Interviewer: What chemical problem does this site pose?

Designer: The target, a winged helix-turn-helix transcriptional regulator from Eubacteriales, mixes hydrophobic helical surfaces with acidic side chains. Covering the former releases water, but burying the latter without a polar partner is costly. All structures and outcomes here are computed predictions, not laboratory measurements.

Interviewer: The target sequence is: MKPEQTGHEPCGCSSDQLREKLPSTGEIQSVADAMRQLGDSSRLRIFWVLCHCEECVMGLSALVEMSSPAVSHHLRLLKSTGLIVSRRQGKEMYYRAADTEAARVLHHTIEQLAALSCPGEEEEA

The starting binder, a nanobody, is: QVQLQESGGGLVQAGGSLRLSCTYSGQISSILVVGWFRQAPGKERETVATINFSSDATQYADAVKGRFTISRDNAKDTVYLEMNSLKPEDTAVYYCASYNRRGRFGLTKNWGQGTQVTVSS

Folding the sequences together gives this model.
Amino acid sequence: MKPEQTGHEPCGCSSDQLREKLPSTGEIQSVADAMRQLGDSSRLRIFWVLCHCEECVMGLSALVEMSSPAVSHHLRLLKSTGLIVSRRQGKEMYYRAADTEAARVLHHTIEQLAALSCPGEEEEA
Amino acid sequence: QVQLQESGGGLVQAGGSLRLSCTYSGQISSILVVGWFRQAPGKERETVATINFSSDATQYADAVKGRFTISRDNAKDTVYLEMNSLKPEDTAVYYCASYNRRGRFGLTKNWGQGTQVTVSS
Repeated sequence: MKPEQTGHEPCGCSSDQLREKLPSTGEIQSVADAMRQLGDSSRLRIFWVLCHCEECVMGLSALVEMSSPAVSHHLRLLKSTGLIVSRRQGKEMYYRAADTEAARVLHHTIEQLAALSCPGEEEEA
Repeated sequence: QVQLQESGGGLVQAGGSLRLSCTYSGQISSILVVGWFRQAPGKERETVATINFSSDATQYADAVKGRFTISRDNAKDTVYLEMNSLKPEDTAVYYCASYNRRGRFGLTKNWGQGTQVTVSS
């Protein structure tokens, strides 16, 4: 008698739709690796400095108050994940945060998380 | 903003000594580190020595260890580079630079104008 249109919203996700929307295993692993590198407070501090300036090991050592071998170790880890790049200047190697979307997103995230921590809210009195 | 002014350069014979001064002014409470750098003709600028303003820890390039000393005098707002046993290879324009906090999360680097050191044989 009355034709009824039975347009249902999808009740769940098909496995094809989920596969298309989910990041691949490799994409998820890359994100996890980047986050792991920044889960060390010394390495995070070094990365954060390099988001603001380009520096050699000696300058970084002075800024973060760590030995040169320790700084070099962290720089190697950061470079291996692509978060920083280097260039030679004379006898020195200079490092900076990579000019990539991943590095920019992480820099922004670090600053937003730091801004949410007290006592940063006192600054605006 | 931090301003830096170098002085004390000049001509000296090999084996001689000079003391360079870097007087800083402006927002000096923002200074974290001061460094001395040098650039010889036709070469890239290189780090000579640094001093951390919080700990007074110092570092030296290998080429100057044992001959150069970086120090600061808080009363005169001045960082020094004492250069002894000078060699012709030390001939360069010497610069001081400061690493400063800018705002809550920023870091900046400010440079002086440089002072010429010439070591004759």

Numbering is sequential along each chain, and substitutions are always in the binder. How do Ser54→Arg and Ser55→Arg in CDR2 fare, together with Arg102→Val in CDR3?

Designer: This mutant is predicted to bind better and becomes the parent sequence. Ser54 only grazes target Glu65 and Ser55 hydrogen-bonds to it, whereas each arginine forms a salt bridge with it. Position 102 has no lasting contact either way. Charge pairing is the likely explanation, though the substitutions aren't separated.

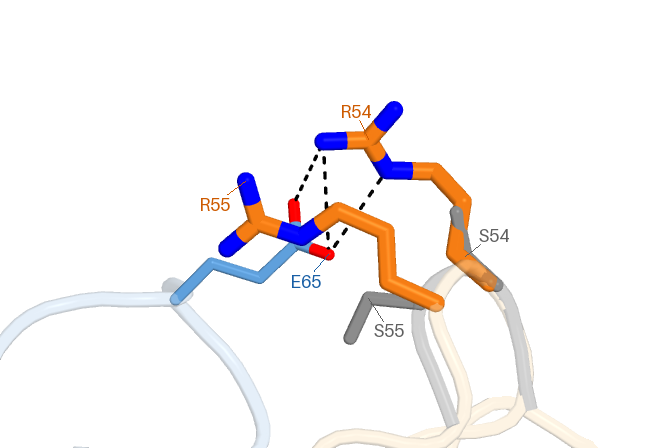
Ser54→Arg and Ser55→Arg beside target Glu65, with old side chains gray, new ones orange and target residues blue. Throughout, dashed lines are the polar contacts of just the one model drawn; a bond that most other predictions lack is treated as absent in the text.

Interviewer: What about Leu32→Ile in CDR1, with Gly103→Leu and Gly106→Pro in CDR3?

Designer: Predicted affinity is lower. Position 32 still rests against target Leu63, and the other positions remain marginal. However, binder Phe105 loses its backbone hydrogen bond to target His52 and its packing on target Ala115. Replacing flexible glycines may distort the loop around it.

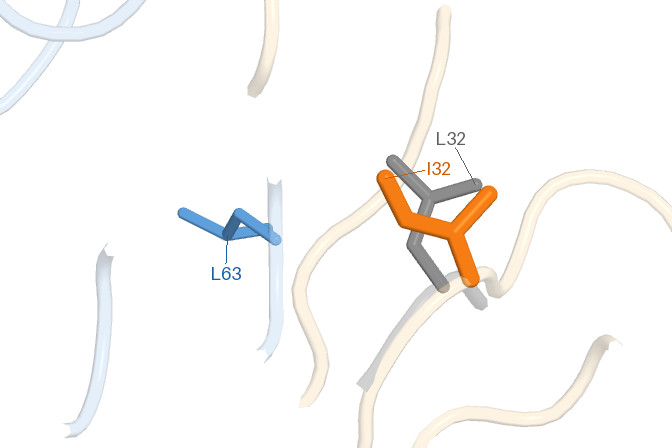
Leu32→Ile beside target Leu63.

Interviewer: And Val33→Ile in CDR1, with Tyr99→Phe and Leu107→Phe in CDR3?

Designer: That mutant scores far below the parent sequence. Ile33 keeps valine's contacts with target Ala62 and Leu63. Phe99, lacking a hydroxyl, loses the hydrogen bond to target Glu55, and position 107 lets go of target Leu63. Lost polar pairing and added bulk could both contribute.

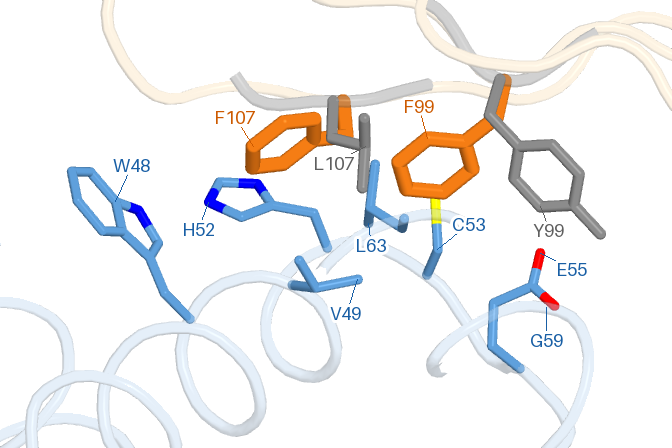
Tyr99→Phe and Leu107→Phe among target Val49, His52, Cys53, Glu55 and Leu63.

Interviewer: How about Asn52→Ser in CDR2, with Gly103→Leu and Leu107→Met?

Designer: It is predicted to bind much worse. Asn52 hydrogen-bonds to the backbone of target Ala62 and lies against target Glu65, while the shorter serine does neither. Met107 gives up target His52. Leu103 gains contact with target Glu122, apparently without compensating.

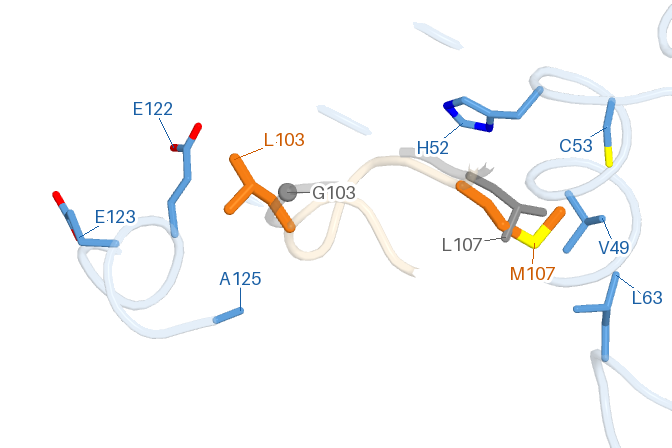
Leu107→Met and Gly103→Leu with target Val49, His52, Leu63 and Glu122.

Interviewer: What does Arg55→Asp do alone?

Designer: It comes out behind in the prediction. The salt bridge to target Glu65 disappears, and aspartate finds no stable partner. Like charges repel, so this fits a preference for positive charge here.

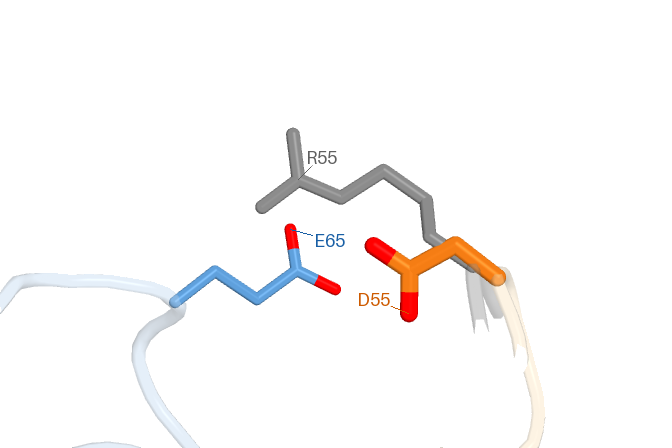
Arg55→Asp beside target Glu65.

Interviewer: And Asn52→Arg alone?

Designer: By the model, it is less likely to bind. Arginine gains a salt bridge with target Glu65 but sacrifices the hydrogen bond to the target's Ala62 backbone. With binder Arg54 and Arg55 already pairing with that glutamate, the backbone bond may be worth more than extra charge.

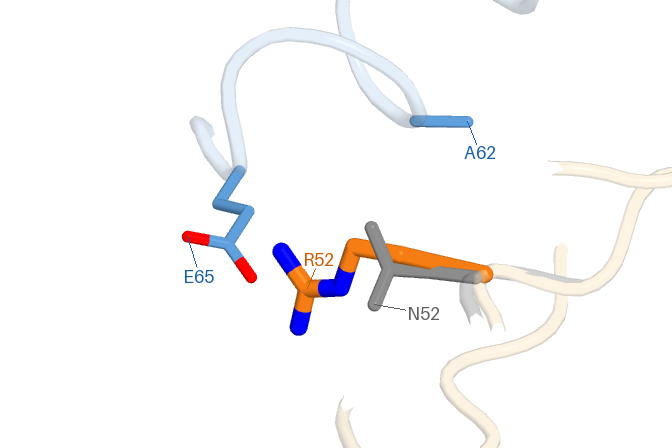
Asn52→Arg beside target Ala62 and Glu65.

Interviewer: What happens with Tyr99→Asn?

Designer: Predicted affinity is higher, and this becomes the parent sequence. Asparagine keeps the hydrogen bond to target Glu55 and the contact with target Leu63, without pressing a ring against the glutamate. Elsewhere, binder Arg104 gains a hydrogen bond to the backbone of target Cys118, although binder Gln59 and Leu107 shed some contact. A smaller polar residue may let CDR3 settle more comfortably.

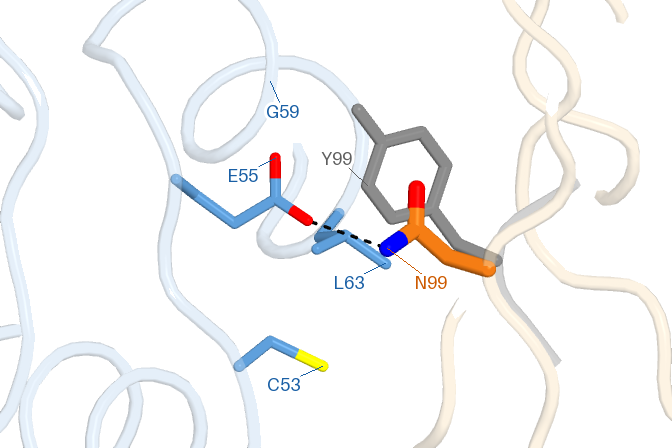
Tyr99→Asn among target Cys53, Glu55, Gly59 and Leu63.

Interviewer: How do Leu32→Thr, Asn52→Gln and, in CDR3, Arg104→Asn fare?

Designer: They score below the new parent sequence. Thr32 hardly reaches target Leu63. Gln52 hydrogen-bonds to target Glu65 instead of the Ala62 backbone, and binder Arg55 loses its salt bridge. Asn104 lacks arginine's bonds to the target backbone at Ala114 and Cys118. Any of these losses could matter.

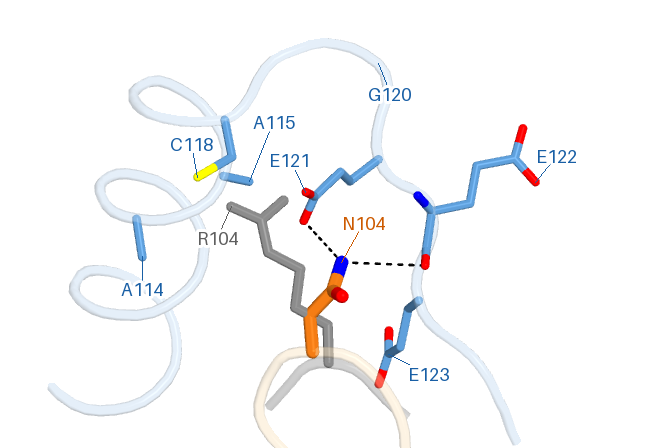
Arg104→Asn with target Ala114, Cys118, Glu122 and Glu123.

Interviewer: What about Arg54→Ser, Asn99→Tyr and Val102→Arg?

Designer: This mutant is predicted to bind worse. Position 54 trades its salt bridge with target Glu65 for a hydrogen bond, the tyrosine ring returns against target Glu55, and position 102 stays out of contact. All are reversions to starting residues, so the result agrees with the earlier gains.

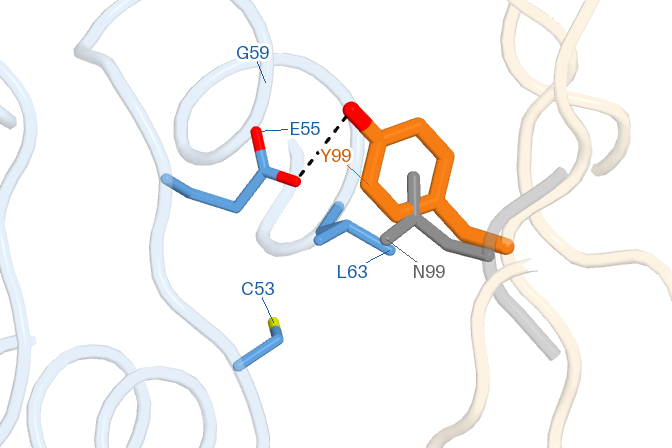
Asn99→Tyr among target Cys53, Glu55, Gly59 and Leu63.

Interviewer: And Asn99→Met, Gly103→Arg and Gly106→His?

Designer: They come out far behind in the prediction. Methionine lies against target Glu55 without asparagine's hydrogen bond, and Arg103 merely brushes the target's acidic tail. His106 settles against target His52, while binder Leu107 loses that contact, suggesting competition for space.

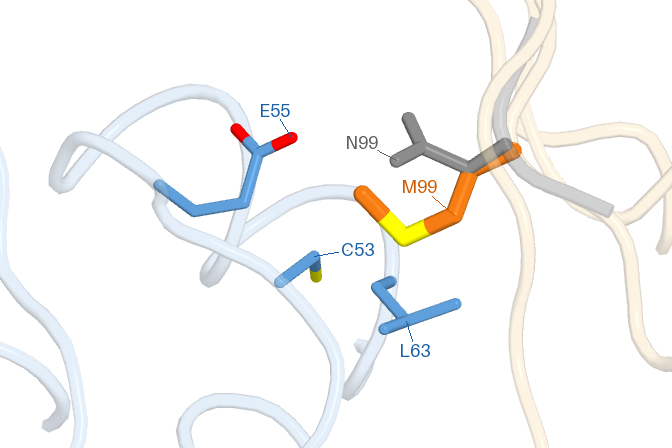
Asn99→Met beside target Cys53, Glu55 and Leu63.

Interviewer: What follows from Asn52→Pro, Arg104→Gln and Phe105→Trp?

Designer: Predicted affinity is much lower. Positions 52 and 104 both lose their hydrogen bonds to the target backbone. Phe105 nestles among target Trp48, Glu111, Ala114 and Ala115, whereas tryptophan rests on Ala114 and Cys118, and its backbone bond switches from target His52 to Trp48. The larger ring may not fit the same seat, though its effect isn't isolated.

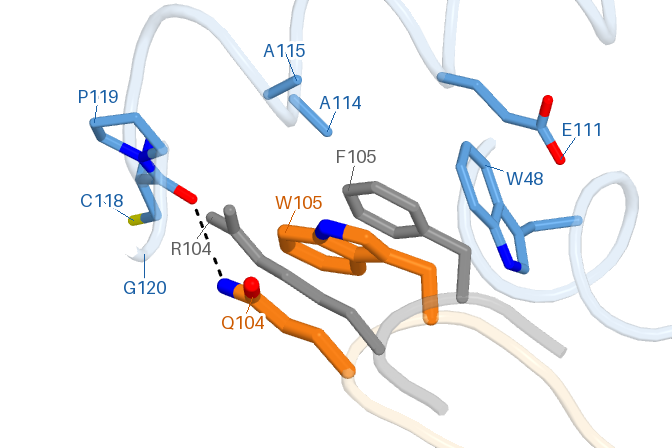
Phe105→Trp and Arg104→Gln with target Trp48, Glu111, Ala114, Ala115 and Cys118.

Interviewer: How about Ala57→Thr in CDR2, with Asn99→Leu and Val102→Arg?

Designer: The model makes this mutant less likely to bind. Positions 57 and 102 have no persistent target contact before or after. Leu99 still touches target Leu63 but cannot hydrogen-bond to target Glu55, making it the likeliest cause.

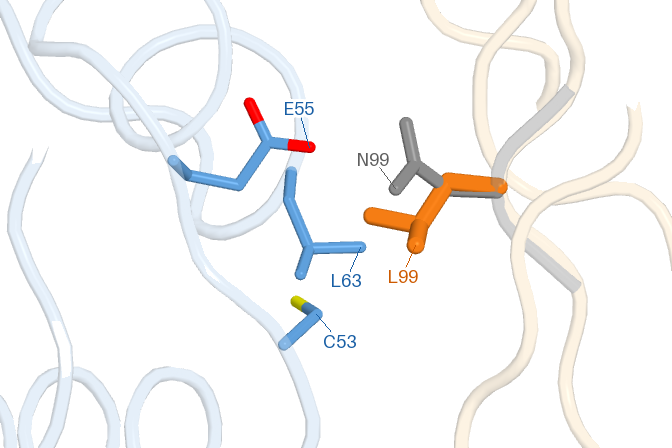
Asn99→Leu beside target Cys53, Glu55 and Leu63.

Interviewer: And Asn99→Lys, Arg101→Lys and Leu107→Phe, all in CDR3?

Designer: That combination scores far below the parent sequence. Lys99 forms a salt bridge with target Glu55 but leaves target Leu63, and position 101 remains peripheral. Phe107 adds contact with target Leu63, while binder Phe105 slips off target Ala115. Crowding is possible, but the contacts don't explain so large a drop.

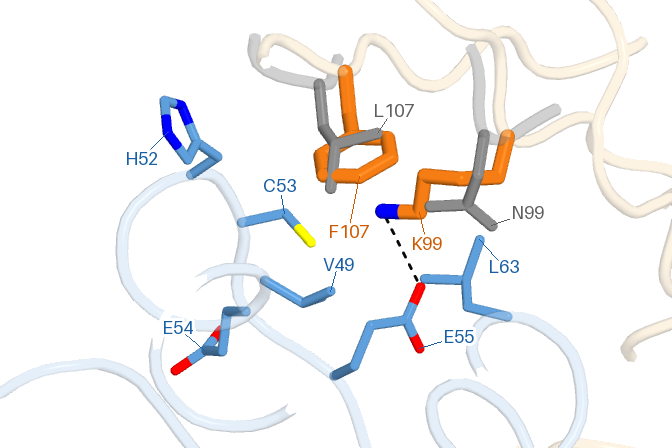
Leu107→Phe and Asn99→Lys among target Val49, His52, Glu55 and Leu63.

Interviewer: What does Asn99→Leu do by itself?

Designer: It is predicted to bind worse. Contact with target Leu63 survives and the hydrogen bond to target Glu55 goes. Binder Lys109 gains contacts with target Glu54 and Glu55, apparently not enough. Since leucine and asparagine have similar shapes, this points to the value of the polar amide.

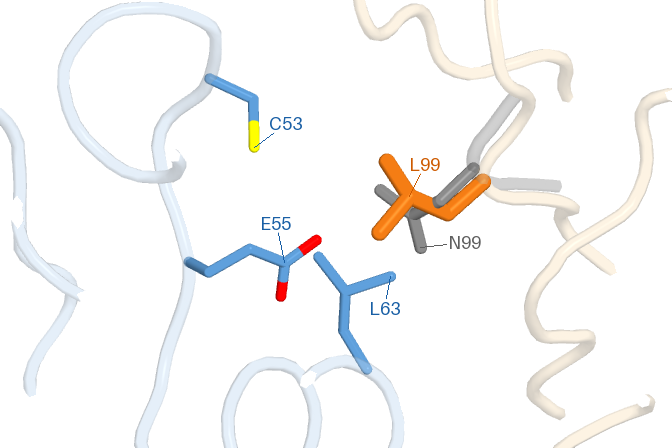
Asn99→Leu with target Cys53, Glu55 and Leu63.

Interviewer: What about Arg55→Ser, Phe105→Tyr and Leu107→Phe?

Designer: This mutant comes out behind in the prediction. Tyr105 keeps phenylalanine's contacts and adds a hydrogen bond to the backbone of target Ala115. But Ser55 loses the salt bridge to target Glu65, and Phe107 loses target Val49. Tyrosine's own effect remains unknown.

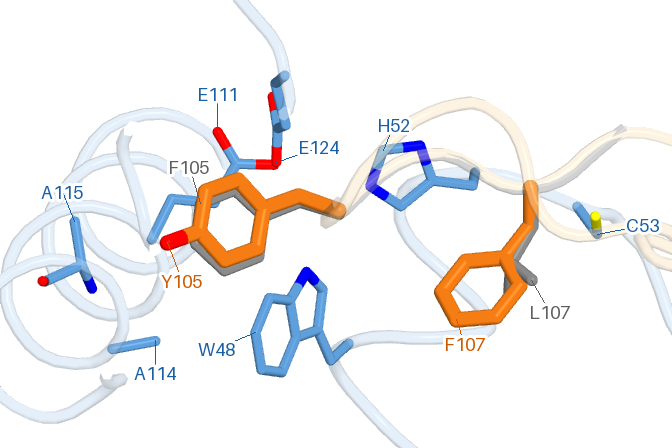
Phe105→Tyr and Leu107→Phe with target Trp48, His52, Glu111, Ala114 and Ala115.

Interviewer: Which design is best overall?

Designer: The one carrying Ser54→Arg, Ser55→Arg, Tyr99→Asn and Arg102→Val. It is predicted to bind far better than the starting nanobody, and its interface is modelled with confidence. Its sequence is: QVQLQESGGGLVQAGGSLRLSCTYSGQISSILVVGWFRQAPGKERETVATINFRRDATQYADAVKGRFTISRDNAKDTVYLEMNSLKPEDTAVYYCASNNRVGRFGLTKNWGQGTQVTVSS

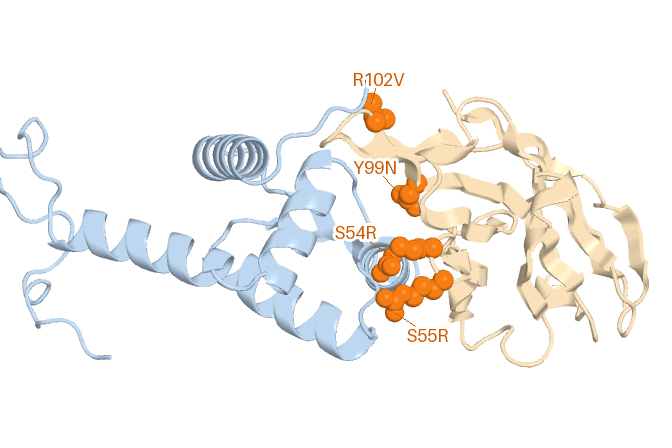
The whole final complex, with the target pale blue, the binder pale orange and side chains that differ from the start as orange spheres.

Interviewer: So what does this target want from a binder?

Designer: The predictions favor positive charge facing target Glu65, supplied by binder Arg54 and Arg55. They also favor short amides at binder positions 52 and 99, hydrogen-bonding to the target's Ala62 backbone and Glu55 respectively.

For hydrophobic contact, the favored binder keeps Leu32 and Val33 against target Leu63, Phe105 between target Trp48 and the helix bearing Ala114, and Leu107 against target Val49 and His52. Its long Arg104 reaches the target backbone. These positions change only in combinations, so their individual requirements are less certain. Binder Lys109 pairs with target Glu55, and binder Gln59 and framework residues Glu44, Arg45 and Thr47 extend the interface, all without being varied.

The predictions disfavor an acid at binder position 55, hydrophobic side chains at 99, and replacing Asn52, even to gain a salt bridge. Every mutant that replaces binder Gly103, Gly106 or Leu107 also falls behind, though always alongside other substitutions.